# Reshaping a nanobody against the helical face of ParE

The surface this nanobody covered was mostly helical, with small and hydrophobic side chains lying among charged ones. It belongs to ParE, a plasmid stabilization system protein from Aureimonas.

Target: MRPVIFAPEAIHDIQEIHDALWERFGPLQAARSIARLLAHCEGFARFPERGRLRNDLRTGLRLVGYRRLASIAFFVDTKQVTILRVFGAGRDITSADFKRG

Starting nanobody: QVQLVESGGGLVQAGGSLRLSCVVSGSISGAILMGWYRQAPGKQRELVAAITRQGIPFYVDSVKGRFTISKDNAKKTVYLQMNSLKPEDTADYFCNLEFLGPGPSEVWGQGTQVTVSS

Folding the sequences together gives this model.
């Protein structure tokens, strides 16, 4: 089973989503929602070819939605699944979001 | 069967520190969120801090910067380091595990009392 690795940018994205949920629904619901989102991401190790391939944004990139809460951007190779970004719902996603460096 | 045993509570002066431990017996497989809650007399139980299976911590505003949640997977133990304690932190503290599933599935410990004197 391939490990699922979260990039630092994805961790920051997740914290922003948590803070937004906390403001709307309180700390318990925010923590629960994030825990379930992260568990969902770990499931990509089992069936990694999910989502839409978005080579127009970045070569090899896949996007998949999660419960109208987030869009998860990730890569799959033979060694691992890398979660690059986790965008909040309604975010307009462009190639600038995947700029290295 | 999963059981949680809290320890580390006690009496401490304001400004002091305590470290709570929650030892899990049984399988932690499937646990997605581990948390510390507290309940003061006459009040509802409230979340204090939580940590995901992946190690991402969350805190309520009243404890942020003073409390640190952590875990040791090898020891199946969740910790709450409580620094700069205030009388307002006086409560029973409870450990909780939440499991992924179709319905609510969580396990509670028995609690450990923290009393902060001025």

The target's A31, I34, A35 and L38 formed a nonpolar strip, with H18, W22 and P27 toward one end, E42 toward the other, and R32 and R36 alongside. All structures and effects on binding here were computed, not measured. Swaps were made in the nanobody, numbered sequentially, and each design was compared with its parent, the best design up to that point.

## L33F + Q54R + I56V + L100Y

The nanobody's L33 rested on target A31, R32 and A35. Q54 hydrogen-bonded to target E42, I56 touched L38, and L100 grazed R36 and A39. Predicted binding was greatly reduced, and no reliable pose emerged. A ring at 33 may have been too bulky, though any of the swaps could have been responsible.

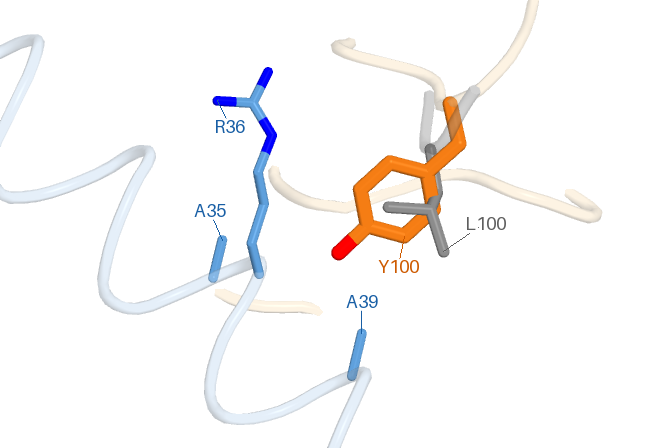
L100Y overlaid on the parent's pose near target A35, R36 and A39, with the old side chain gray, the new one orange and target residues blue. In every panel, a dashed line is a polar contact in that particular model; a bond that most other predictions lack is treated as absent in the text.

## A50I + L100E

Both old residues made only glancing contact, A50 with target A31 and L100 with R36 and A39. The result was a predicted loss. I50 packed against target A31, while E100 formed no salt bridge with R36. The contacts left the decline unexplained.

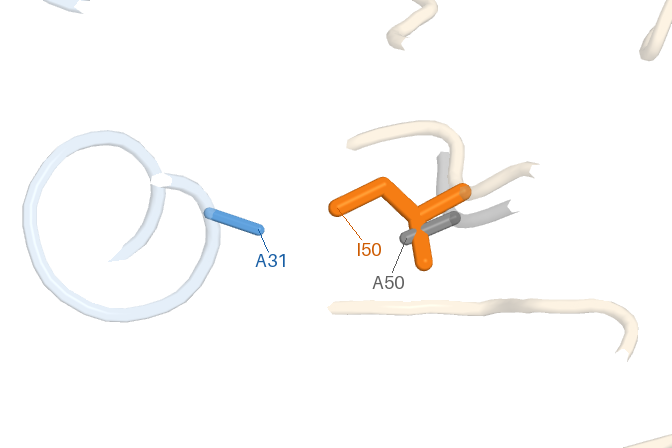
A50I beside target A31.

## F58L + E106D

F58, in CDR2, lay against target H18, A31 and I34, and E106, in CDR3, formed a salt bridge with R32. Predicted binding was reduced. Both replacements kept those partners, and the nanobody's I32 lost target R36 while contacts appeared elsewhere, so no clear cause stood out.

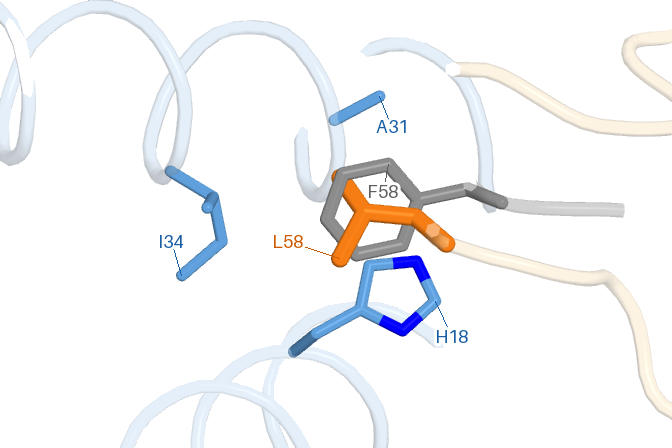
F58L with target H18, A31 and I34.

## I32L + F58S

I32, in CDR1, touched target A35 and R36, while F58 covered H18, A31 and I34. Predicted binding improved, and this design became the parent.

L32 kept the same partners. S58 hydrogen-bonded to target H18 and the backbone of P27. Nearby, the nanobody's Y59 backbone gained a hydrogen bond to W22, and I56 shifted from L38 toward Q15 and I34. A small hydroxyl side chain plausibly let CDR2 settle against polar groups that a phenyl ring could not satisfy, although the swaps were not tested separately.

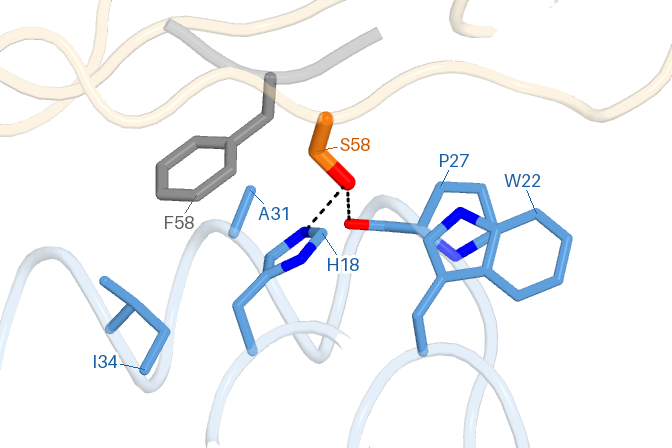
F58S among target H18, W22, P27, A31 and I34.

## L32Y + T52L + Q54K + S58V

L32 touched target A35 and R36, T52 sat on A35 and L38, and Q54 and S58 hydrogen-bonded to E42 and H18, respectively. A large predicted loss followed, with no dependable pose. Valine lacks serine's hydroxyl, and the larger residues at 32 and 52 may have crowded the helix.

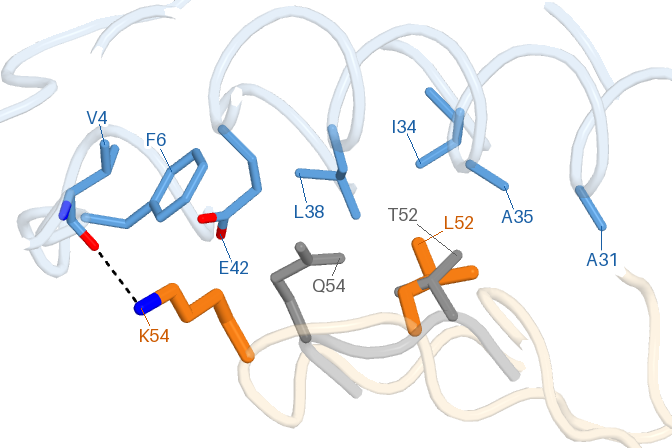
T52L and Q54K near target F6, A35, L38 and E42.

## L33E + L100F

L33 covered target A31, R32 and A35, whereas L100 only brushed R36 and A39. Predicted binding fell sharply, and the placement was uncertain. Burying a carboxylate against alanines would be costly, even with an arginine nearby, but L100F may also have contributed.

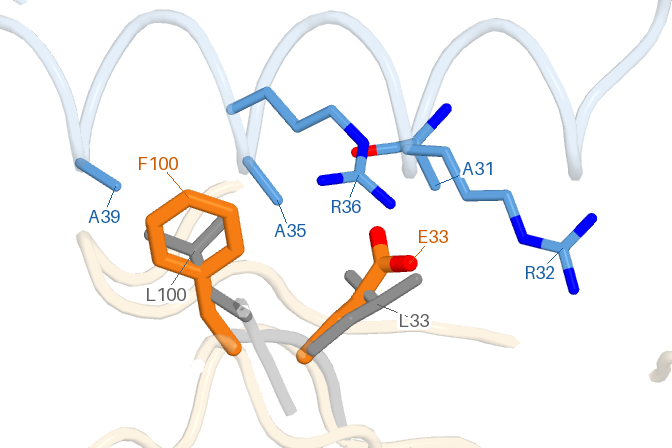
L33E and L100F laid onto the parent's pose by target A31, R32, A35, R36 and A39.

## L32F + L33F + I56M + S58R

Both leucines met target A35, I56 contacted I14, Q15 and I34, and S58 bonded to H18. This design showed a large predicted loss and had no trustworthy pose. The new rings and the long arginine perhaps needed more room than the interface offered.

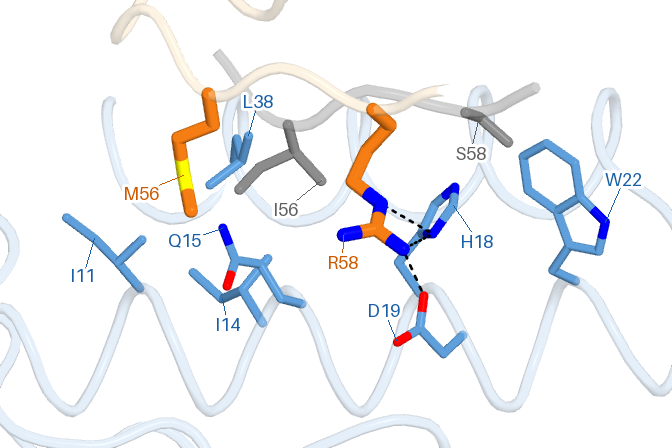
S58R and I56M near target I14, Q15, H18 and W22.

## Q54E + S58Q

Q54 hydrogen-bonded to target E42, and S58 to H18 and the P27 backbone. Predicted binding was much reduced, leaving the pose unresolved. Glutamate could have repelled target E42, and glutamine, though polar, may have been too long to replace serine.

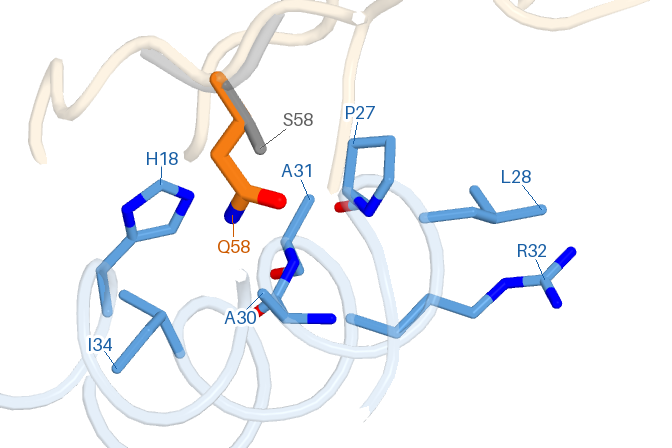
S58Q superimposed on the parent's pose near target H18, P27, A31 and I34.

## L33M + A50L + T52W + I56L

All four old residues faced the target's nonpolar strip: L33 at A31 and A35, A50 lightly at A31, T52 at A35 and L38, and I56 at I34. The predicted loss was large, and the nanobody could not be placed reliably. Hydrophobic chemistry was retained, so shape was a likelier problem, perhaps the bulk of tryptophan.

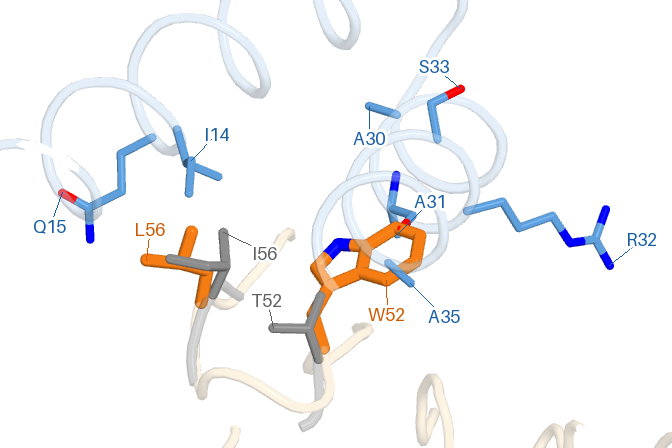
T52W and I56L on the parent's pose near target I14, Q15, A31 and A35.

## Q54H + I56L + S58Y + Y59W

Along CDR2, Q54 bonded to target E42, I56 touched I34, S58 bonded to H18, and the Y59 backbone bonded to W22. Predicted binding dropped steeply, with no convincing pose. Tyrosine kept a hydroxyl at 58, but probably held it too far out to act like serine's.

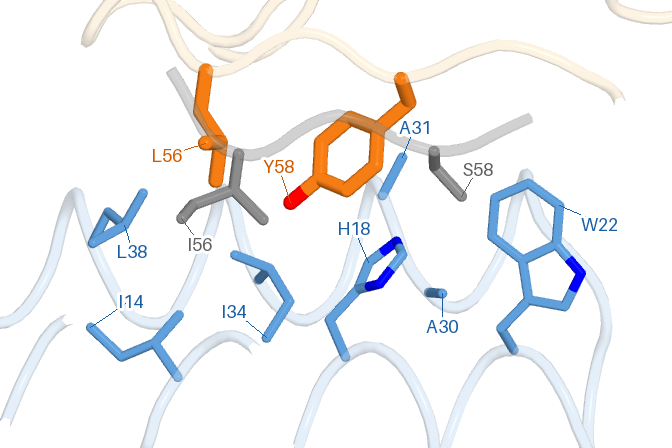
S58Y and I56L near target I14, H18, W22 and I34.

## R53K + Q54E + S58L + P104T

R53 and Q54 both engaged target E42, S58 bonded to H18 and P27, and P104 had no lasting contact. Predicted binding was greatly reduced. K53 lost the salt bridge, and E54 put a negative charge beside target E42. L58 packed on H18, A31 and I34 without serine's hydrogen bonds. Repulsion and those missing bonds were both plausible causes.

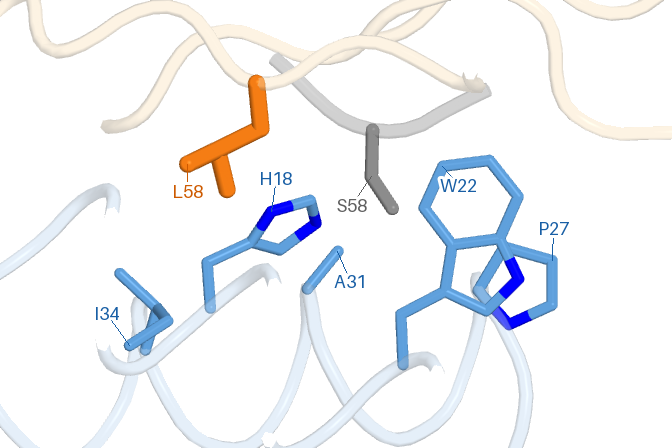
S58L among target H18, W22, P27, A31 and I34.

## S58R + Y59R

S58 bonded to target H18 and P27, and Y59 reached W22 through its own backbone. The outcome was a large predicted loss without a credible pose. Arginine can in principle keep a backbone bond at 59, but would struggle to fit serine's space at 58.

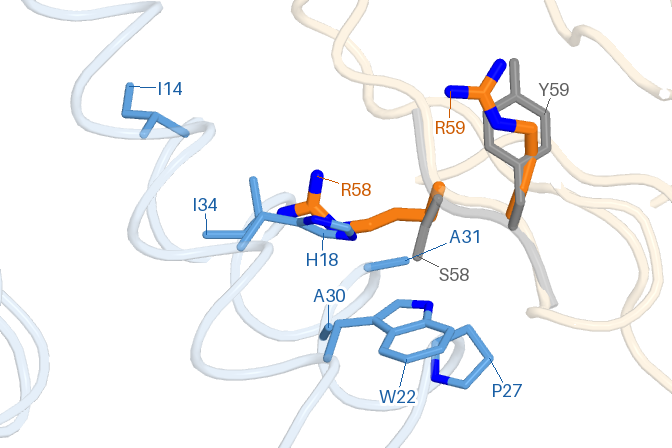
S58R and Y59R overlaid on the parent's pose near target H18, W22 and P27.

## Y59F + E98Y

Y59 made its backbone bond to target W22, while E98, in CDR3, paired with R32. Predicted binding was far lower and the pose doubtful. Tyrosine cannot form that salt bridge, which made E98Y the likelier culprit, though Y59F was not ruled out.

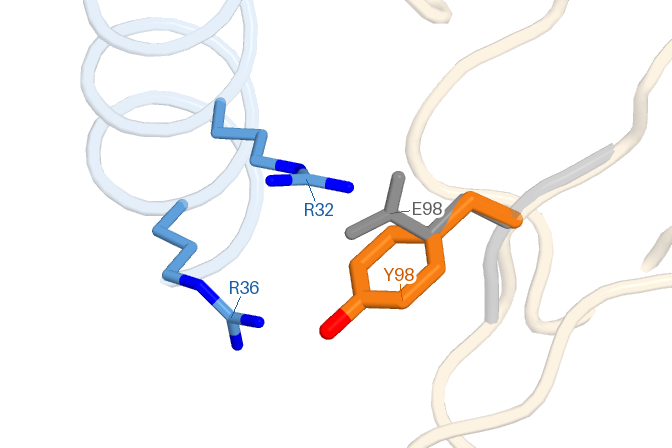
E98Y laid onto the parent's pose beside target R32 and R36.

## Q54V + I56R

Q54 touched target F6 and L38 and bonded to E42, and I56 lay against I14, Q15 and I34. A heavy predicted loss resulted, with no settled pose. Valine could not make the hydrogen bond, and arginine may have brought charge into a largely nonpolar spot.

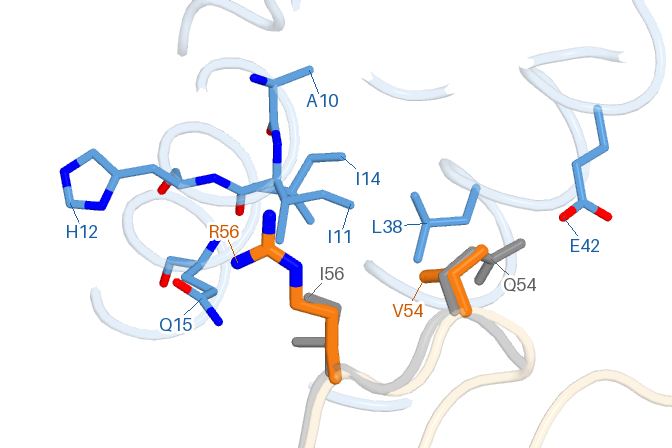
Q54V and I56R on the parent's pose near target I14, Q15, L38 and E42.

## Q54F + P57S

Q54 contacted target F6, L38 and E42, while P57 skimmed H18. Predicted binding was essentially unchanged, so the parent was kept. F54 packed against the same residues without the hydrogen bond, and S57 remained peripheral. The ring's packing may have compensated for the missing bond.

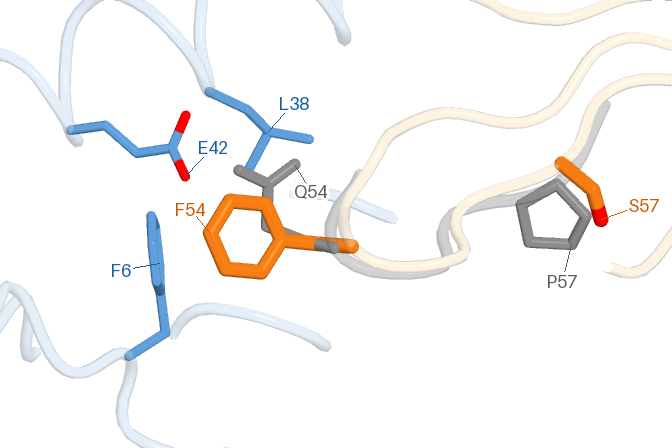
Q54F and P57S, with target F6, L38 and E42.

## L32I + R53K + S58T + G101T

L32 touched target A35 and R36, R53 paired with E42, S58 bonded to H18 and P27, and G101 made no steady contact. This brought a predicted gain, and all four swaps passed into the new parent.

T58 kept the hydrogen bond to target H18 and packed against P27 and A31, though the bond to the P27 backbone was gone. I32 retained only A35, and neither K53 nor T101 held a steady contact. Threonine's extra methyl group may have filled a small gap while preserving the hydroxyl, but its share of the gain was not isolated.

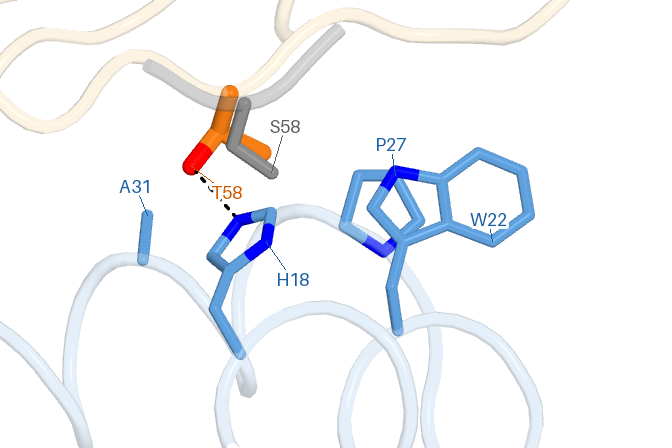
S58T with target H18, W22, P27 and A31.

## L33P + I56L + P57Q + Y59D

L33 lay on target A31, R32 and A35, I56 on I34, P57 lightly on H18, and the Y59 backbone bonded to W22. Predicted binding was sharply reduced, and no pose could be trusted. Proline might have distorted the backbone at 33, among several possible causes.

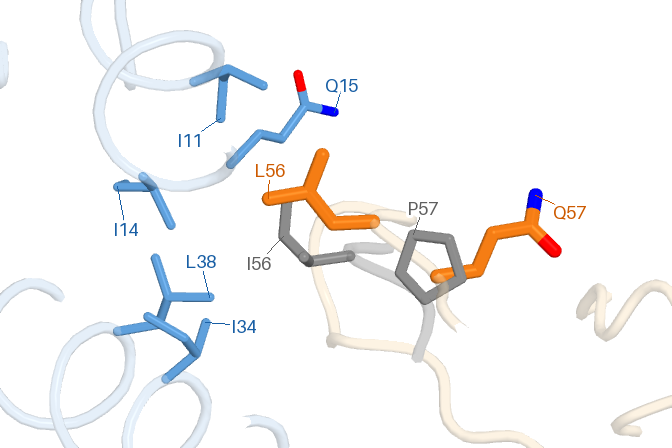
I56L and P57Q superimposed on the parent's pose near target I14, Q15, I34 and L38.

## I28T + K53R + T58F + S105G

Of these nanobody residues, only T58 steadily contacted the target, at H18, P27 and A31. The predicted loss was large. R53 regained its salt bridge with target E42, but F58 made no hydrogen bond to H18. The Y59 bond to W22 vanished, and I56 returned from I34 to L38. This reversal of the earlier CDR2 shift supported the inference that position 58 governed how the loop sat.

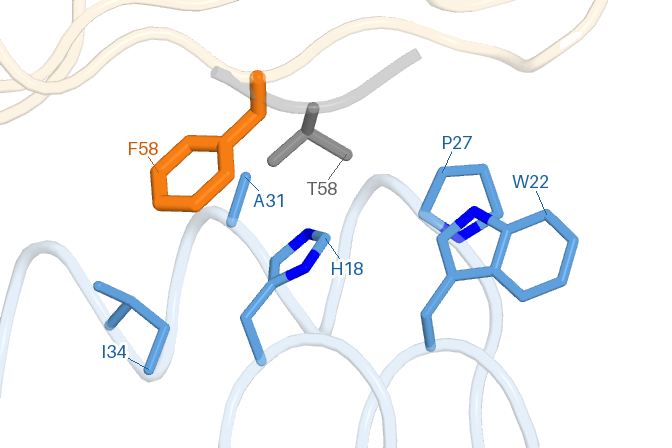
T58F among target H18, W22, P27, A31 and I34.

## I56A + P57S + T58I + Y59F

I56 touched target I34, P57 grazed H18, T58 bonded to H18, and the Y59 backbone bonded to W22. Predicted binding was greatly reduced, with the pose in doubt. Isoleucine kept threonine's branching but lacked its hydroxyl, and alanine may have been too short to reach target I34.

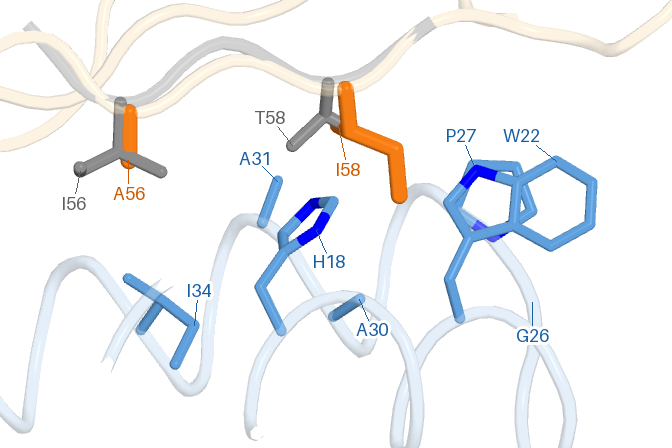
T58I and I56A on the parent's pose near target H18, P27, A31 and I34.

## The final design and what this surface wants

The best design came from L32I + R53K + S58T + G101T. Since position 32 had reverted, it differed from the start by R53K + F58T + G101T. Its interface was modelled with confidence, and its predicted binding was greatly improved over the start.

Final nanobody: QVQLVESGGGLVQAGGSLRLSCVVSGSISGAILMGWYRQAPGKQRELVAAITKQGIPTYVDSVKGRFTISKDNAKKTVYLQMNSLKPEDTADYFCNLEFLTPGPSEVWGQGTQVTVSS

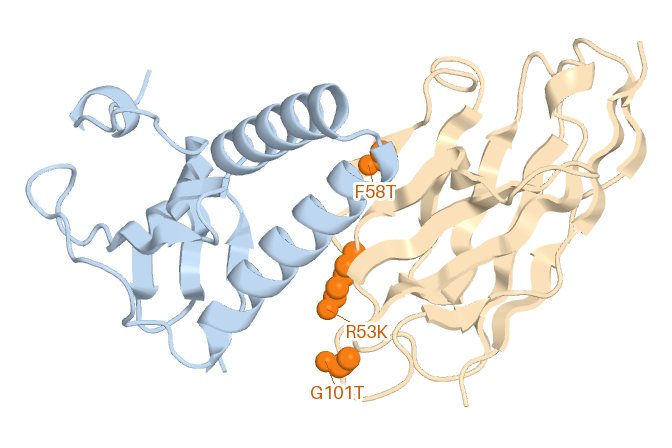
The final complex, with the target pale blue, the nanobody pale orange and side chains that differ from the start as orange spheres.

Above all, the predictions favored a small hydroxyl residue, serine or threonine, at nanobody position 58. It bonded to target H18 and went along with the Y59 backbone bond to W22. They also favored modest side chains along the nonpolar strip: isoleucine or leucine at 32, plus L33, T52 and I56.

Around that core, the favored designs kept E98 paired with target R32, and framework residues L47, V60 and D61 against P27 and W22. Position 54 accepted glutamine or phenylalanine, and the salt bridge from 53 appeared dispensable.

The predictions argued against large or purely hydrophobic residues at 58, added bulk or charge against the strip, and an acid facing target E42. Because every design combined swaps, these preferences remain inferences.